Side-chain substitutions in a minibinder against an Actinomadura barstar-domain protein

The surface covered by the binder combines an exposed strand edge, the side of a neighbouring helix and several loops, with nonpolar side chains lying among charged ones. It belongs to a barstar (barnase inhibitor) domain-containing protein from Actinomadura. All structures and outcomes described here are computational predictions, untested by experiment.

Target sequence: MGPAAPAPGHGEDDHPGDDVDAHRALTELTEGRLTPGVYQWRTPPVPGAVGDTTWTEPAEEAGLRAFHLDGRRARDGESFLRLCAEVFEMPGEPPGDWDVLADRLADLAWTPAKSGYLVLYESWSELADADQRSLRAVLDVFAGAVKAWRDTSTPMTVLMSSVGVEVAGVPRLA

Starting binder, 66 residues: SEEIERLVEEMIEEFRKQGITVEKGVDEDGEKVLIVRDNDPDNPYRLKFYPEYAYYNYEQFVKREQ

Predicted starting complex, target first:
């Protein structure tokens, strides 16, 4: 997509630029310049990608129901399913398979949104490192969920980030 | 830099030991990338690693696995 931010060491190390791409992505979404979809970006080598409080307030002010999946907590399919149950506040037992997860992400009636859903999947490379087959399943589930909410009053966008690694075929945020 | 190149070569060798194919390439914007393919023939997508982040990626994918 657009050119990446200047390489590390550009002379702005003391600048709060570590959070710039994540904040820019949220700004693009909340101002309607980003079509709902699954997107990714590379972050500078700084831990914690998007901080809890810095991204949730602007998203909630825009009417988005926001979910933060911390990928450091999920290094296999089973742990990813449990993480989703916690983060999406799913009632009952955690999903037992990817089909159940997909159905629940297309429902979300227990946690309605005003203007849309936003899923931030940080550090997805943890799953890629430990269980790449499950990452494929996750990408398929996210693509399906985004499709299910397309053309509704509450579309869903998934933003994925990991330092220095991308999934081929997922659009890069510009 | 020589340190980045060394880390990249070590990452490639460690992936090779796990049966994972790594190819050096250039992305659609002209940036150097490492294209990593899963050895699972049913998994069609690829990961792209960007060498300027080699220090971080080495820590995550090589040093942690050891």
């Amino acid at each position: 997509m657009g050119p990446a931010a200047p390489a590390p060491g550009h002379g702005e190390d003391d600048h709060p630029g570590d959070d710039v791409d994540a904040h820019r992505a949220l700004t693009e979404l909340t101002e309607g310049r980003l079509t709902p979809g699954v997107y990714q970006w590379r972050t500078p080598p700084v831990p914690g990608a998007v901080g809890d409080t810095t991204w949730t307030e602007p998203a909630e002010e825009a009417g988005l129901r926001a979910f933060h999946l911390d990928g450091r907590r999920a290094r296999d399919g089973e742990s990813f399913l449990r993480l989703c149950a916690e983060v999406f506040e799913m009632p009952g037992e955690p999903p037992g398979d990817w089909d159940v997860l997909a159905d629940r992400l297309a429902d979300l009636a227990w946690t309605p949104a005003k203007s849309g859903y936003l899923v931030l999947y940080e550090s997805w490379s943890e799953l890629a490192d430990a269980d790449q087959r499950s990452l494929r399943a996750v990408l398929d589930v996210f693509a399906g969920a985004v499709k299910a909410w397309r053309d509704t009053s509450t579309p869903m966008t998934v933003l994925m980030s990991s330092v220095g690694v991308e999934v081929a075929g997922v659009p890069r945020l510009a | 830099s020589e340190e980045i190149e060394r880390l990249v070569e070590e990452m490639i060798e460690e992936f090779r030991k796990q049966g994972i194919t790594v190819e050096k390439g250039v992305d659609e914007d002209g940036e150097k990338v490492l294209i990593v393919r899963d050895n699972d023939p049913d998994n069609p997508y690829r990961l792209k690693f960007y060498p300027e982040y080699a220090y971080y990626n080495y820590e995550q994918f090589v040093k942690r696995e050891q």

The binder's third strand pairs with the target's backbone at Glu166 and Ala168, while its second helix lies against the target's Ser125 and Asp129. Each round alters the running best, initially this design, and is judged against it.

Round 1 tests Leu47Lys + Tyr53Ile + Tyr56Leu. Leu47, on the pairing strand, rests on the target's Trp124 and Val167. Loop residue Tyr53 covers target Pro45, Val163 and Gly164, and Tyr56 in the second helix also meets Val163. The combination is predicted to weaken binding greatly, and no reliable complex emerges. Burying a lysine among nonpolar groups is a plausible cause, though the three effects cannot be separated.

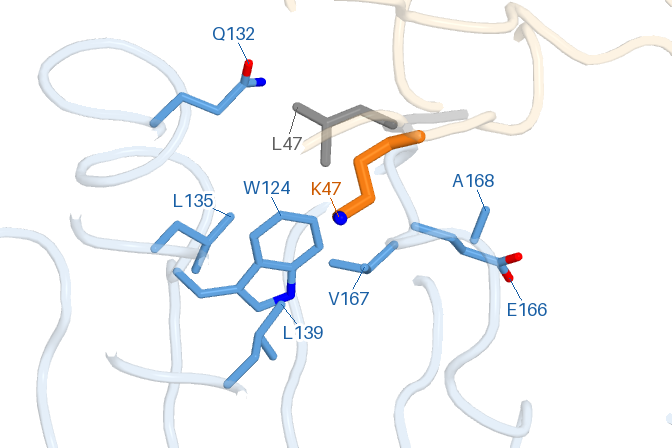
Leu47Lys laid onto the earlier pose, with the old side chain gray, the new one orange, and target residues including Trp124 and Val167 blue. Each close-up shows one of several predicted models, with close polar atoms joined by dashes; some don't hold up in repeat predictions, and the text doesn't count them.

In round 2, Tyr56Gly removes the ring that lies on the target's Val163. Binding is predicted to weaken. Glycine makes no lasting contact, and binder Asp27 and Tyr50 lose polar links to target Arg172, although binder Asp38 gains a salt bridge to target Arg136. Lost packing and glycine's poor helix propensity may both contribute.

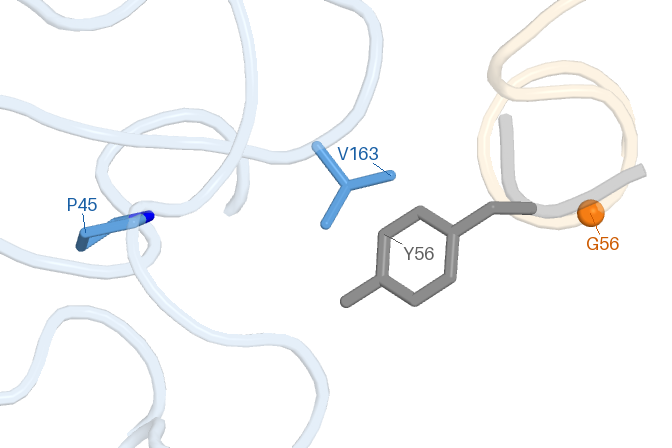
Tyr56Gly beside target Pro45 and Val163.

Round 3 combines Leu47Tyr + Lys48Arg + Tyr53Trp. Leu47 and Tyr53 occupy the nonpolar patches around target Trp124 and Val163, while strand residue Lys48 holds target Glu166 through backbone pairing and a salt bridge. Predicted binding weakens sharply, leaving the binder's placement uncertain. All three side chains grow, so crowding is possible, but none can be singled out.

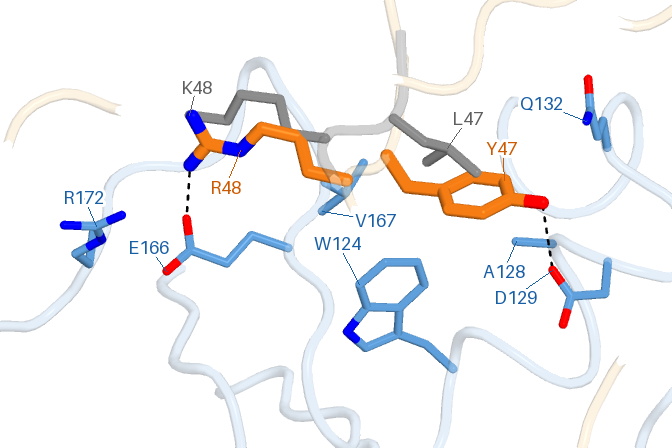
Leu47Tyr + Lys48Arg with target Trp124, Glu166, Val167 and Arg172.

Round 4 makes the loop substitution Tyr45Leu. The tyrosine touches target Leu135, Arg136, Leu139 and Val167 and hydrogen-bonds to the backbone of Gln132 and Arg136. The change is predicted to strengthen binding and enters the running best. Leucine keeps only the contacts with Leu135 and Arg136, suggesting that a compact nonpolar group fits this helix face well enough to make the hydrogen bonds dispensable.

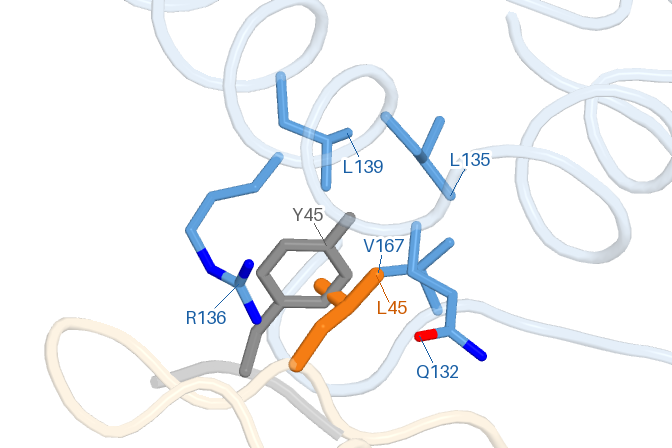
Tyr45Leu against target Gln132, Leu135, Arg136 and Leu139.

Arg64Lys, in round 5, alters a residue near the binder's C terminus that forms a salt bridge with target Glu126 and lies against the like-charged Arg75. Predicted binding is essentially unchanged, and arginine stays. Lysine finds no regular partner, so the bridge and the nearby repulsion may roughly cancel.

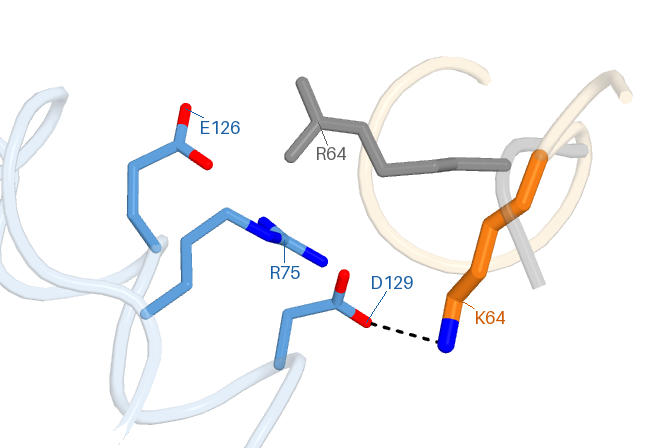
Arg64Lys near target Arg75, Glu126 and Asp129.

Round 6 returns to the helix residue on target Val163 with Tyr56Met. Binding is predicted to stay about the same, so tyrosine is retained. Methionine still reaches Val163, although binder Tyr53 leaves target Pro45. Set beside glycine, this suggests that nonpolar reach matters more here than an aromatic ring.

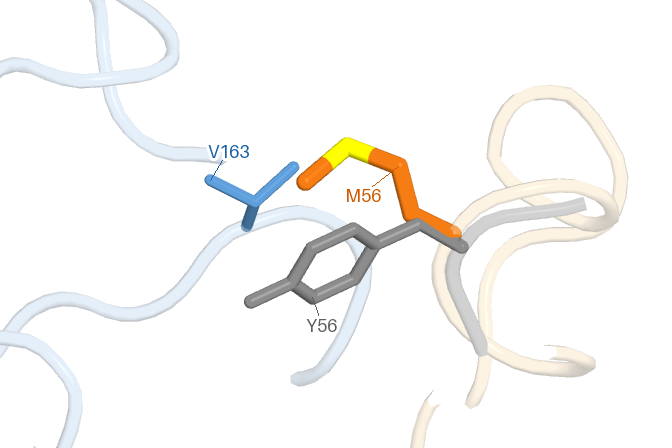
Tyr56Met beside target Val163.

In round 7, Glu31Tyr replaces a second-strand carboxylate that pairs with the target's Arg42. This is predicted to weaken binding severely, and the complex is no longer modelled with confidence. The charge pair may help position the binder, or the ring may be hard to accommodate.

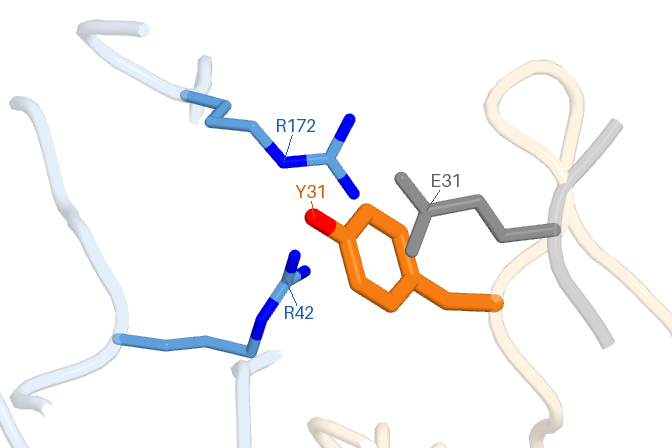
Glu31Tyr laid onto the earlier pose, with target Arg42 and Arg172.

Round 8 reverses a charge with Arg64Glu, at the position between target Glu126 and Arg75. The reversal is predicted to weaken binding. Glutamate pairs with Arg75 but now sits near the like charge of Glu126, and binder Lys48 loses its packing against target Glu166. Since lysine gives up the Glu126 bridge harmlessly, repulsion is a likelier cause than the missing bridge.

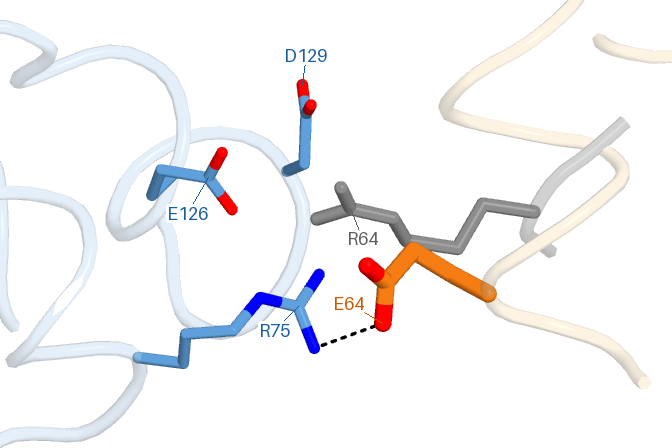
Arg64Glu near target Arg75, Glu126 and Asp129.

Round 9 introduces Asp29Pro in a loop where the aspartate forms a salt bridge with target Arg172. Much weaker binding is predicted. Proline has no persistent contact, the binder shifts, and its Lys48 again loses packing against target Glu166. Both the missing charge and proline's restricted backbone could be responsible.

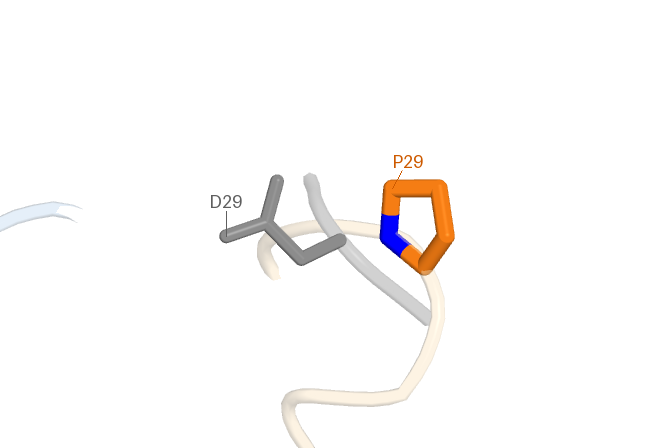
Asp29Pro, with the earlier binder laid onto the new pose.

Round 10 tests Tyr50Glu, just beyond the pairing strand. The tyrosine lies against target Arg42, Gly164 and Glu166, hydrogen-bonds to Glu166 and Arg172, and pairs its backbone with Gly164. The substitution is predicted to weaken binding greatly, with no dependable arrangement of the two chains. Glutamate probably cannot replace the ring's broad surface and may be repelled by Glu166, despite the nearby arginines.

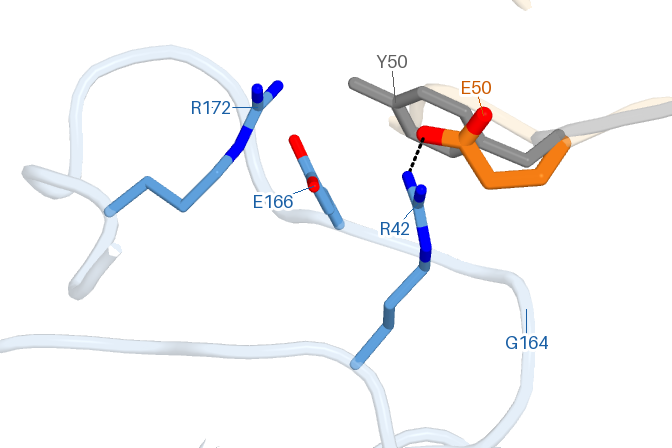
Tyr50Glu among target Arg42, Gly164, Glu166 and Arg172.

In round 11, Arg46Trp changes a strand residue that meets target Ala168 through packing and a backbone hydrogen bond. Predicted binding strengthens, and Trp46 joins Leu45 in the running best. Both contacts persist, and binder Tyr56 now also reaches target Pro45. The local contacts do not explain the gain, though tryptophan may favor the strand conformation.

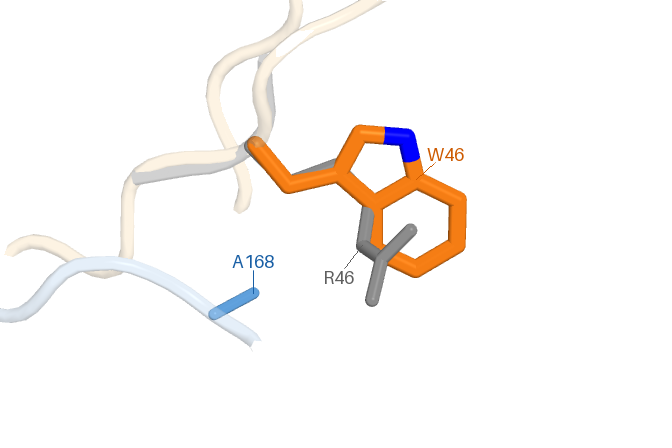
Arg46Trp beside target Ala168.

Round 12 makes Tyr56Glu, replacing the ring that now spans target Pro45 and Val163. Binding is predicted to become far weaker. Glutamate holds neither residue, and binder Tyr50, Tyr53 and Gln60 lose contacts with target Arg42, Val163 and Ser125, respectively. A charge facing this nonpolar patch seems to unsettle the surrounding interface.

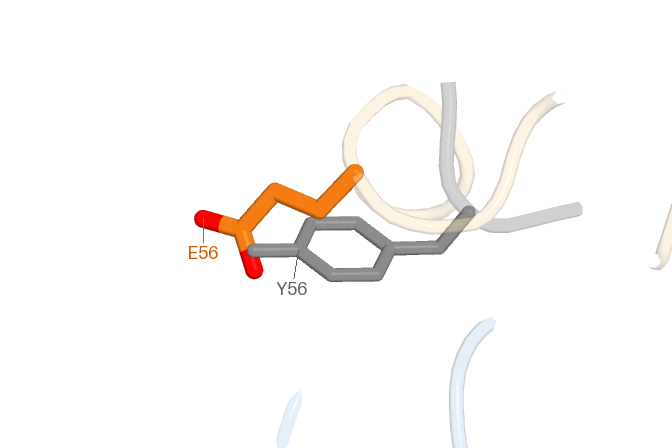
Tyr56Glu, with the earlier binder laid onto the new pose.

Round 13 combines Ile20Phe + Trp46Val + Tyr53Asn. Loop residue Ile20 has no consistent target contact, Trp46 pairs with target Ala168, and Tyr53 covers target Pro44, Pro45, Val163 and Gly164. Together they are predicted to strengthen binding greatly, and all three are carried forward. Phe20 reaches target Gln132, Val46 keeps both links to Ala168, and Asn53 retains Val163 and Gly164. In the binder's second helix, Asn57 gains target Gly164, Phe61 gains target Ala128, and Gln60 exchanges a hydrogen bond to the target's Ser125 backbone for one to Glu126. The added ring, valine's preference for strands and a reseated helix could each help, but the credit cannot be divided.

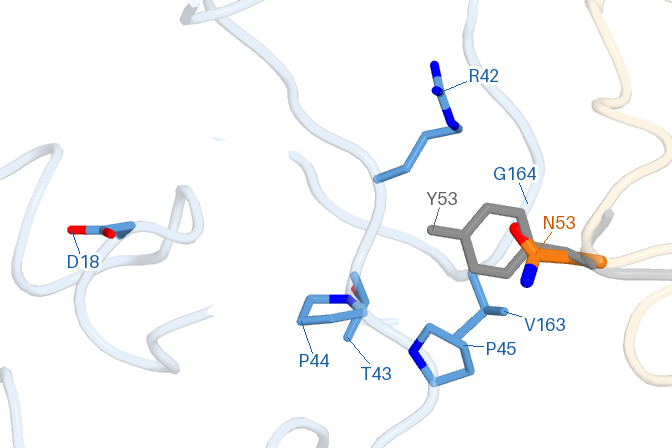
Tyr53Asn with target Pro44, Pro45, Val163 and Gly164.

Leu45Asp, in round 14, replaces the leucine now resting on target Gln132 and Leu135. It is predicted to weaken binding. Aspartate touches target Arg136 instead, and binder Phe61 loses target Ala128. Gains elsewhere, including a salt bridge from binder Glu52 to target Arg42, apparently cannot repay the lost nonpolar packing.

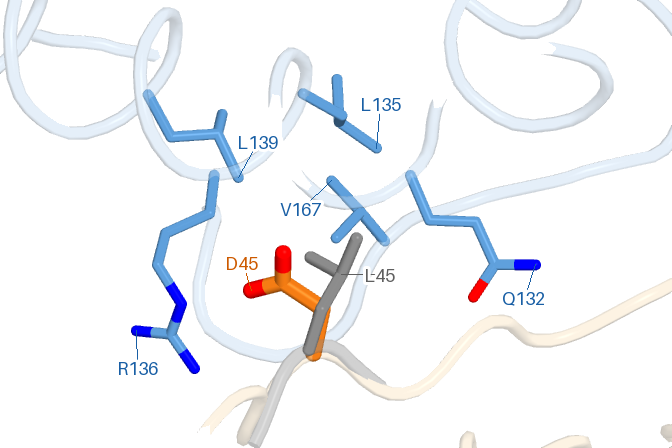
Leu45Asp against target Gln132, Leu135 and Arg136.

Round 15 tests Glu28Tyr + Tyr50Trp + Asn57Lys. Loop residue Glu28 pairs with target Arg172, Tyr50 hydrogen-bonds to that arginine and Glu166, and Asn57 bonds to the backbone of target Val163. Weaker binding is predicted. Tyr28 has no stable partner, Trp50 keeps the packing and backbone pairing but loses the other hydrogen bonds, and Lys57 pairs with target Asp129. The binder shifts, gaining salt bridges to target Arg136 while its Asp27 and Asp29 release Arg172. Dismantling the network around Arg172 is a likely cost, though no one substitution is isolated.

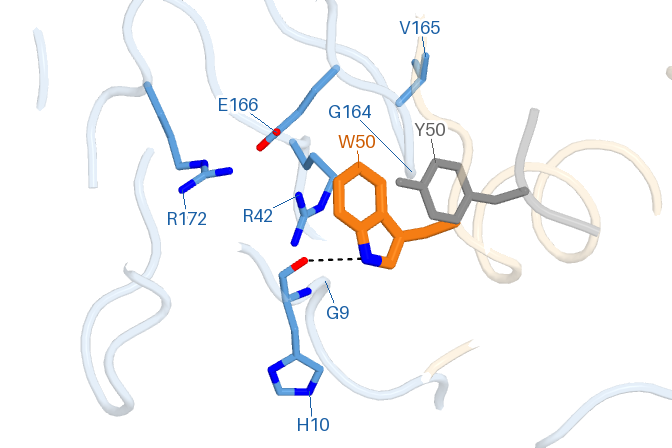
Tyr50Trp among target Arg42, Gly164, Glu166 and Arg172.

Round 16 brings Leu45Trp + Lys48Asp + Phe49Ser. Leu45 lies on target Gln132 and Leu135, Lys48 pairs with target Glu166, and strand residue Phe49 covers target Val165. The set is predicted to weaken binding drastically, and the binder cannot be placed reliably. Added bulk, an acid facing Glu166 and the loss of a nonpolar ring are all possible causes.

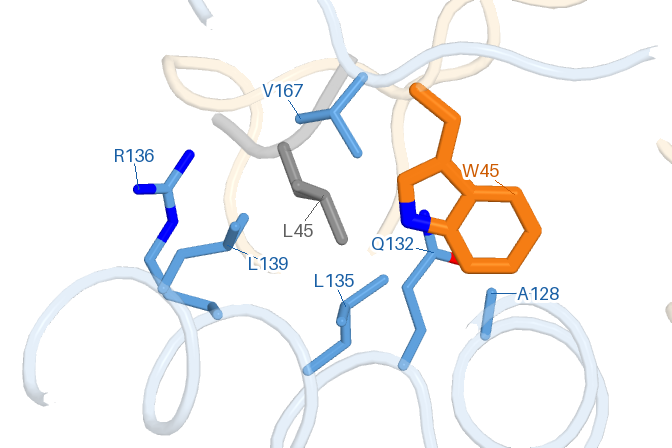
Leu45Trp laid onto the earlier pose, with target Gln132, Leu135, Arg136 and Leu139.

Round 17 combines Asn53Met + Asn57Val + Gln60Ser. Both asparagines meet target Val163 and Gly164, while Gln60 in the second helix hydrogen-bonds to target Ser125 and Glu126. Predicted binding weakens by a wide margin. Met53 touches target Pro44 and Gly164, Val57 meets Val163 without a hydrogen bond, and Ser60 makes no sustained contact. Binder Tyr50 and Phe61 also lose some packing, although new salt bridges form elsewhere. The helix's lost hydrogen bonds may explain the result, but the individual effects are unknown.

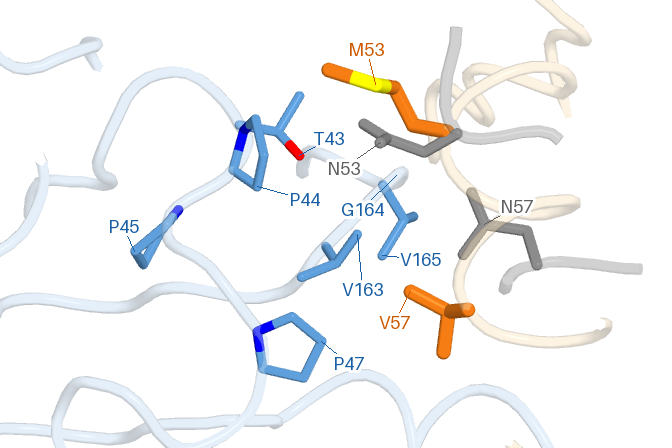
Asn53Met + Asn57Val with target Pro44, Val163 and Gly164.

The best design overall comes from round 13. It carries Ile20Phe + Tyr45Leu + Arg46Val + Tyr53Asn relative to the start and is predicted to bind far more strongly, with a confidently modelled interface.

Final sequence: SEEIERLVEEMIEEFRKQGFTVEKGVDEDGEKVLIVRDNDPDNPLVLKFYPENAYYNYEQFVKREQ

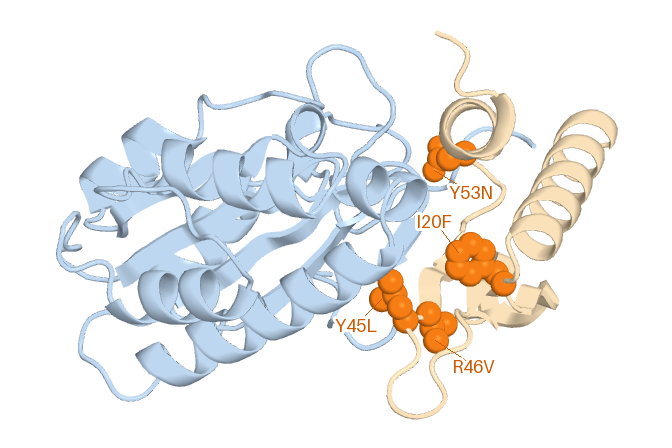
The final complex, with the target pale blue, the binder pale orange and the side chains that differ from the start as orange spheres.

The predictions favor a binder whose residues 46 to 50 pair with the target's backbone from Gly164 to Ala168. Along this stretch, Leu47 and Phe49 supply nonpolar packing and Lys48 complements target Glu166, although these three are varied only in combinations. Tyr50 supplies both a ring and hydrogen bonds, and position 46 accepts tryptophan or valine. On either side, the target favors a compact nonpolar residue at binder position 45 and a sizeable one, tyrosine or methionine, at 56. Phe20, Val46 and Asn53 are favored as a group, with Asn57 and Gln60 providing hydrogen bonds from the helix. Acidic residues at 27 to 29 suit target Arg172, and Glu31 is worth keeping even though its salt bridge is absent from the final model. The predictions argue against acids at binder positions 45, 50, 56 and 64, glycine at 56, proline at 29 and tyrosine at 31, and, less certainly, against charge or extra bulk at 47.